The target was a lipocalin-like domain-containing protein from Weeksellaceae.

Target sequence: MKKITLIFLLITTLSMVTSCKKESTSNSSNQTEKTVSEKASDPTNYSTEYVLYNTEGKAVGGFDPKKHKILYNSQTYTAKEKEGKRKYYSNGTLTYEVKIKEDTYKLKNSSSKLLWKVKTYPDKIKISDNEENMNPFEIKNKNDTIEISKNGNILYSVKISGTDIFVNDKSKFKLSKAMDNYALGILSIEEIPMEQRLFLLMEYLYQNK

Starting minibinder sequence: SGRERRRRILRRFRERLREQGNPNADEHYDRMLAVLLANPELTANEGASDAEDDAIVDALLRAVQ

All structures and binding outcomes described here were computed, and none was measured experimentally.

## Mutant 1: R62->K

The substitution R62->K left predicted binding essentially unchanged. Neither arginine nor lysine kept a steady contact with the target from this position in the binder's fourth helix, and the exchange preserved the positive charge. Although the pose shifted, the starting design remained the reference, the best design so far against which each mutant was judged.

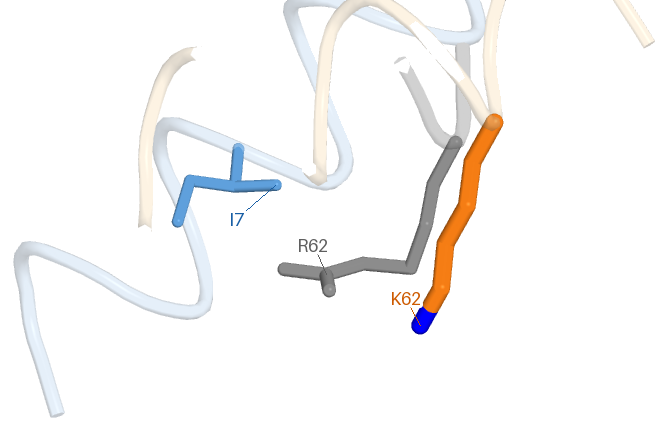
R62->K, with the old side chain in gray, the new one in orange and target I7 in blue. Each close-up shows one of several predicted models, with close polar atoms joined by dashes; the text goes by what most predictions agree on, which may be fewer bonds.

## Mutant 2: D26->W

With D26->W, predicted binding was far weaker. From the binder's second helix, the aspartate had formed salt bridges with target K124 and K126, neighboring lysines on a strand. Tryptophan offered bulk but no charge to pair with them, which probably explains why the mutant could not be placed reliably on the target. D26 was retained.

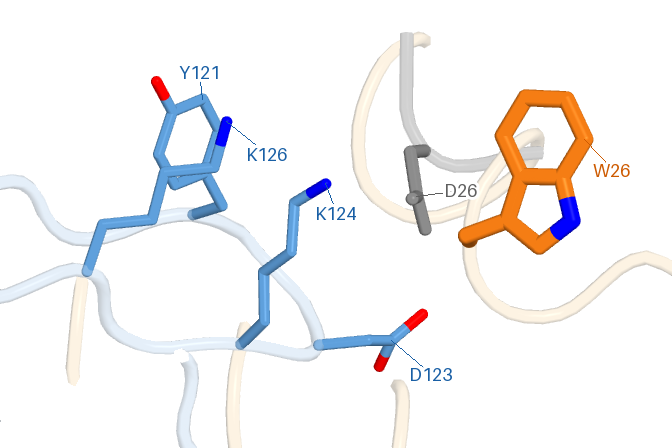
D26->W, shown with target Y121, D123, K124 and K126.

## Mutant 3: L42->W

L42->W, in the binder's third helix, greatly weakened predicted binding. The leucine had no persistent target partner, yet the mutant lacked a well-defined binding mode. Lost contacts therefore did not explain the result, though the large indole ring may have disturbed local packing. The reference stayed as it was.

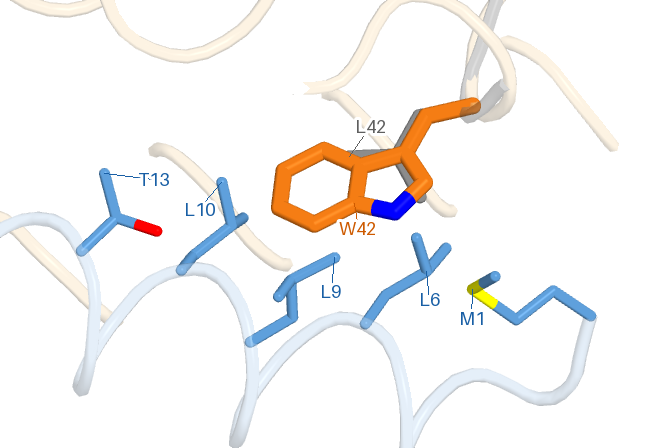
L42->W superimposed on the reference pose, with target M1, L6, L9, L10 and T13.

## Mutant 4: R3->K

Predicted binding became weaker with R3->K. In the binder's first helix, R3 had rested against target E102, formed a salt bridge with D103, and hydrogen-bonded to N208 and the backbone of Q207. The placement of the lysine mutant was uncertain. Charge alone was apparently insufficient, perhaps because arginine's longer reach and broad guanidinium group can serve several partners at once. R3 was kept.

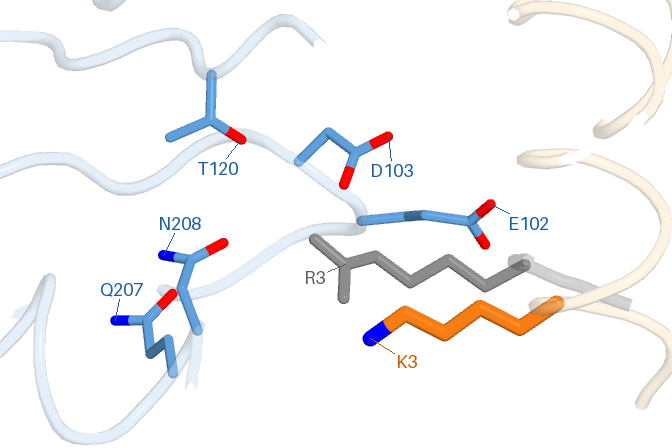
R3->K, with target E102, D103, T120, Q207 and N208.

## Mutant 5: R18->K

R18->K strengthened predicted binding, and the mutant became the reference. The arginine, in the binder's first helix, had paired with target D123 while lying near the like charge of target K124. Lysine kept the salt bridge, also packed against D123, and no longer sat close to K124, so reduced repulsion may have contributed.

The pose shifted as well. Binder R14 gained packing against target P122, as did binder D26 against target Y121. Binder R3 moved its salt bridge from target D103 to E102 and lost its hydrogen bond to N208.

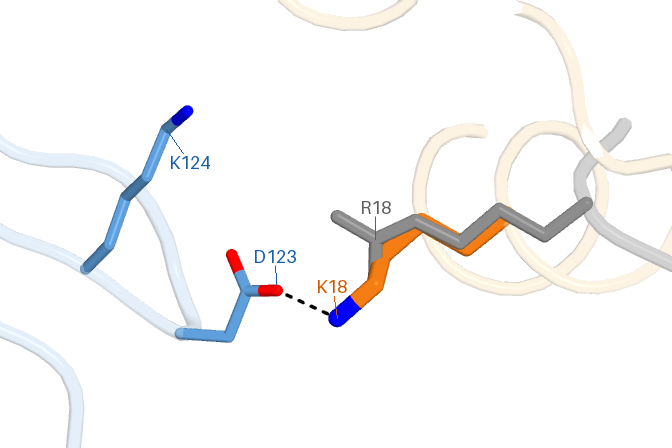
R18->K, shown with target D123 and K124.

## Mutant 6: L42->A

With L42->A, predicted binding was far weaker, and the substitution was discarded. In the new reference, binder L42 lay against target L10. Alanine removed most of that hydrophobic surface, and no dependable pose emerged. Since tryptophan had also fared poorly, the position seemed to need a side chain of about leucine's size, whether to meet the target or to support the binder's fold.

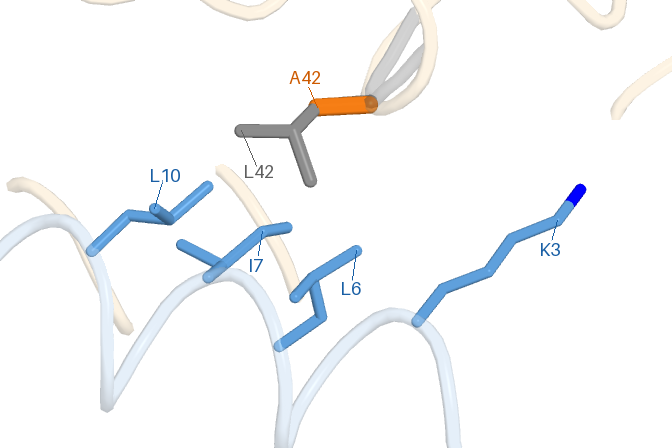
L42->A superimposed on the reference pose, with target K3, L6, I7 and L10.

## Mutant 7: A63->E

A63->E gave weaker predicted binding. The alanine, in the binder's fourth helix, had made no lasting target contact, and glutamate only grazed target K2, K3 and L6, without forming a salt bridge. Meanwhile the pose moved and binder R3 lost its salt bridge with target E102. The added charge seemingly gained too little to offset that disturbance, and A63 stayed.

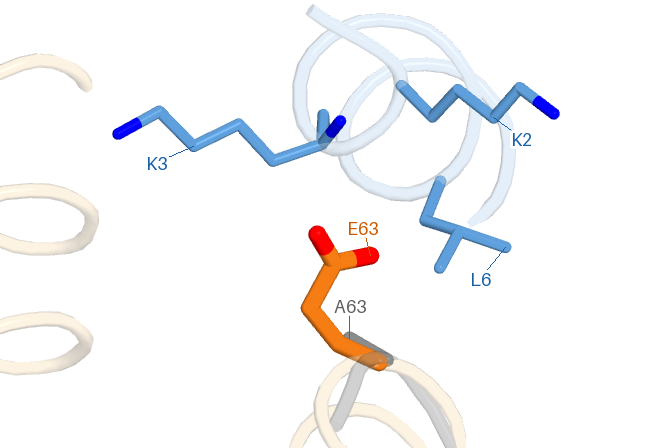
A63->E with target K2, K3 and L6, the earlier binder overlaid on the mutant's pose.

## Mutant 8: R14->Y

R14->Y made predicted binding far stronger. The arginine, in the binder's first helix, had packed against target Y121 and P122 and formed a salt bridge with D123, but it also brought positive charge near K124. Tyrosine extended the packing to D123 and hydrogen-bonded to both D123 and K124.

A neutral ring with a hydroxyl plausibly suited these adjacent opposite charges, because the hydroxyl can donate and accept hydrogen bonds without repelling either. In the shifted pose, binder D26 was no longer close to target E138, although binder K18 now approached target K124. This mutant, carrying R14->Y + R18->K, became the reference.

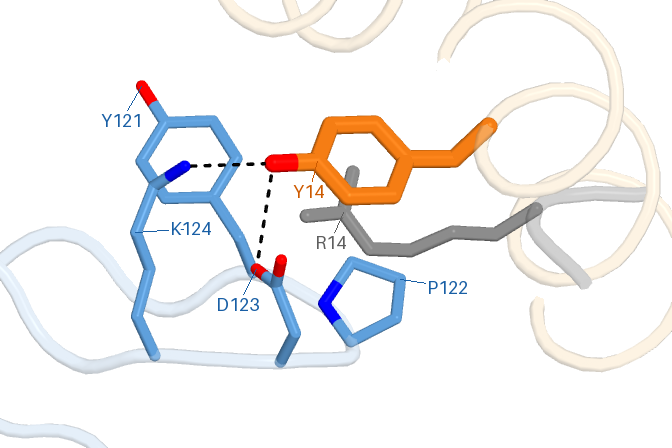
R14->Y, with target Y121, P122, D123 and K124.

## Mutant 9: M32->L

Stronger predicted binding followed M32->L, which was carried into the reference. Neither side chain steadily touched the target from this position in the binder's second helix. As the pose adjusted, binder R7 gained packing against target E102, binder R3 lost its salt bridge to that residue, and binder R11 lost its packing against target P122. These exchanges did not clearly explain the gain, which may have arisen from packing within the binder.

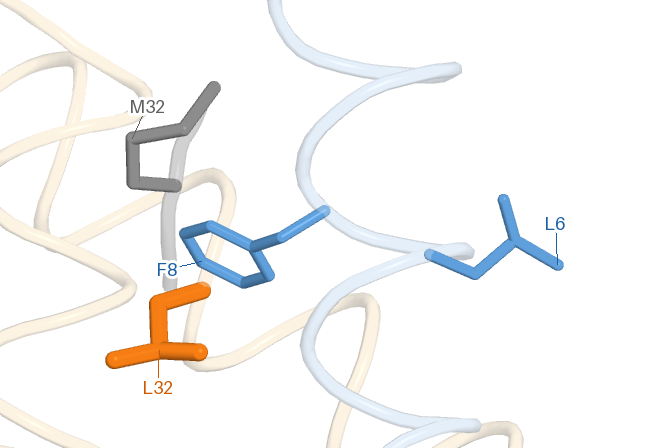
M32->L, shown with target L6 and F8.

## Mutant 10: L36->R

L36->R left predicted binding much weaker. Neither residue had a regular target partner, but their neighbors in the binder's second helix were affected: L33 lost its packing against target D103, and L37 against target E102. New contacts from binder R11 to target P122 and binder L60 to target I11 evidently did not compensate. A charge among these leucines may have altered how the helix sat, and L36 was retained.

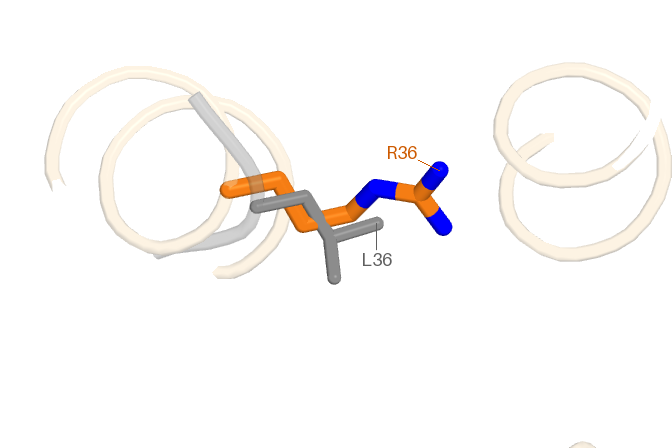
L36->R with the earlier binder overlaid on the mutant's pose and no target residue near enough to draw.

## Mutant 11: D30->Y

Predicted binding was about the same after D30->Y. The aspartate, in the binder's second helix, had formed a salt bridge with target K119 and met Y121 through packing and a hydrogen bond. In a shifted pose, tyrosine lay against target D103, K119 and Y121 and hydrogen-bonded to the backbone of D103 and T120. Broader contact appeared to balance the lost charge pairing, and the reference kept D30.

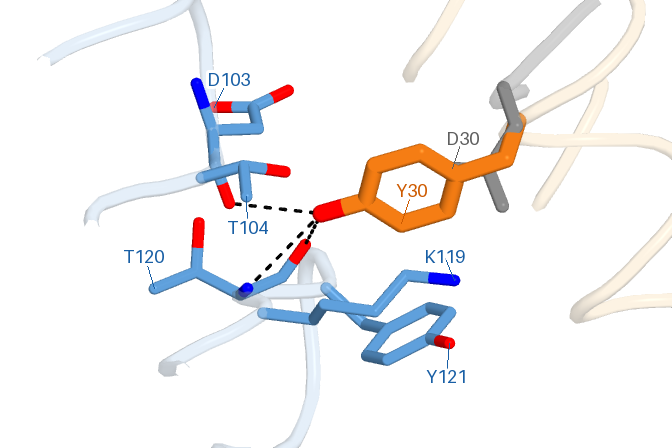
D30->Y, with target D103, T104, K119, T120 and Y121.

## Mutant 12: L33->N

L33->N sharply weakened predicted binding and was not adopted. From the binder's second helix, leucine had packed against target E102 and D103, whereas asparagine only hydrogen-bonded to D103. Binder R7 also lost its packing against target E102, although binder R3 regained a salt bridge there.

Even acidic residues present nonpolar carbon atoms, and covering these was probably worth more than the new hydrogen bond. Asparagine's low helix propensity may have added to the cost.

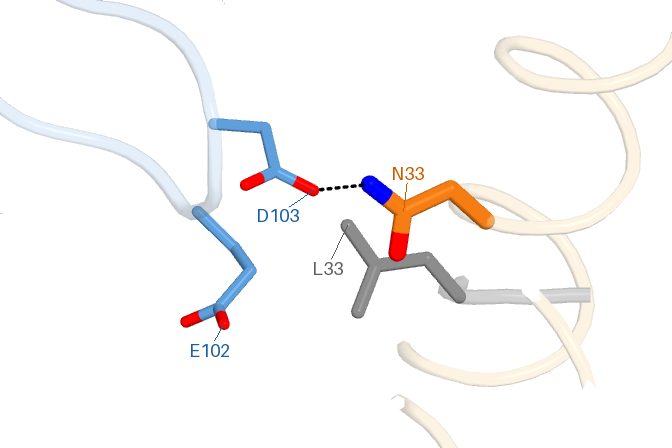
L33->N, shown with target E102 and D103.

## Mutant 13: A59->Y

A59->Y made no appreciable difference to predicted binding. The alanine, in the binder's fourth helix, had no steady target partner, and despite a shift in pose the much larger tyrosine merely brushed target T5. There seemed to be room for a ring but little for it to engage, and the reference was unchanged.

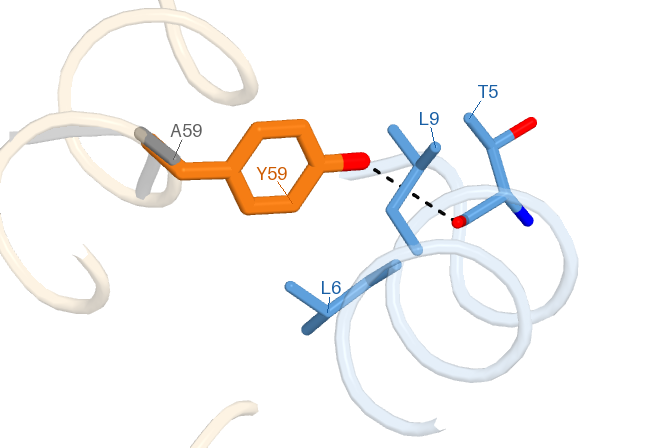
A59->Y with target T5, L6 and L9, the earlier binder overlaid on the mutant's pose.

## Mutant 14: I56->A

With I56->A, predicted binding held roughly level. The isoleucine, also in the binder's fourth helix, had not consistently reached the target, and alanine made only glancing contact with target L6 after the pose moved. Bulk here appeared dispensable for the modelled interface, but removing it brought no advantage, so I56 remained.

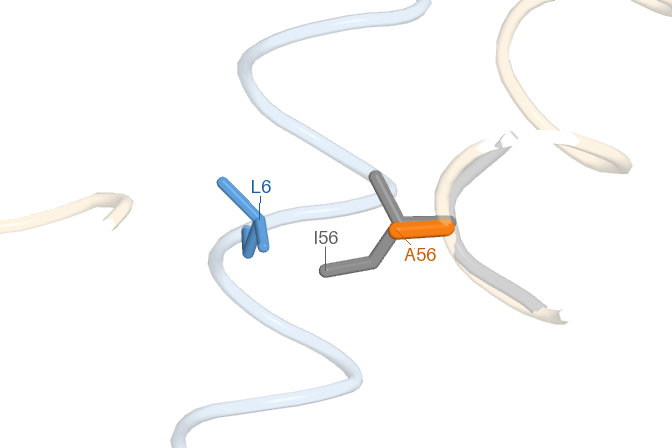
I56->A with target L6, the earlier binder overlaid on the mutant's pose.

## Mutant 15: Y29->M

Y29->M resulted in weaker predicted binding. The tyrosine, in the binder's second helix, had packed against target Y121 and P122 while hydrogen-bonding to D103. Methionine preserved the packing but not the hydrogen bond. Packing of binder R7 against target E102 and binder L33 against target D103 also disappeared, while binder A63 gained a backbone hydrogen bond to target S15. The hydroxyl had probably helped hold the binder against the acidic loop, and Y29 was kept.

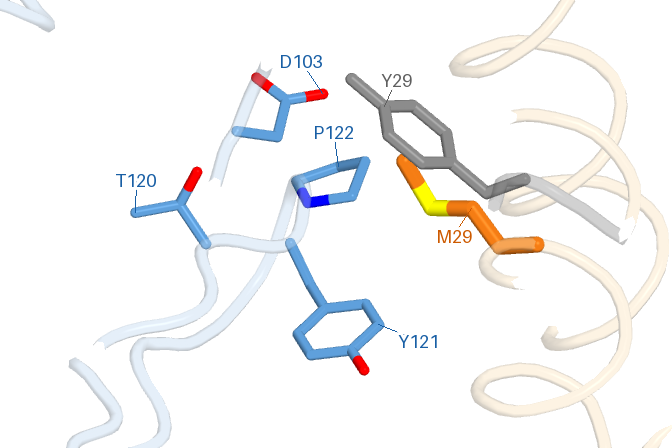
Y29->M, with target D103, T120, Y121 and P122.

## The resulting design

The best design was mutant 9, combining R14->Y + R18->K + M32->L. Its predicted binding was far stronger than that of the starting design, and its interface was modelled with confidence.

Final sequence: SGRERRRRILRRFYERLKEQGNPNADEHYDRLLAVLLANPELTANEGASDAEDDAIVDALLRAVQ

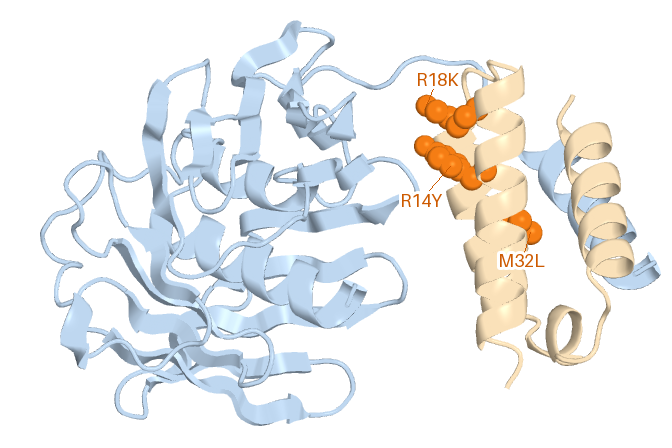
The final complex, with the target in pale blue, the binder in pale orange and the side chains from R14->Y + R18->K + M32->L as orange spheres.

The predictions favored a binder whose first and second helices engaged the target's acidic E102 and D103 loop and its stretch from K119 to K126. At the acidic loop, binder R6 and R7 supplied salt bridges, while L33 and L37 supplied nonpolar packing. Binder D26 complemented target K124 and K126, and binder D30 paired with target K119, although tyrosine served about equally well at position 30.

Around target Y121, P122 and D123, the favored side chains were tyrosines at binder positions 14 and 29, each combining ring packing with hydrogen bonding. Lysine was preferred at binder position 18 but arginine at position 3, so equal charge did not make them interchangeable. Leucine was favored at binder positions 32, 36 and 42, despite little or no direct target contact.

The predictions argued against replacing binder D26 with a bulky neutral residue, putting a short polar side chain at 33, adding positive charge at 36, or greatly changing size at 42. The substitutions tried in the binder's fourth helix offered no gain, and glutamate at 63 weakened predicted binding.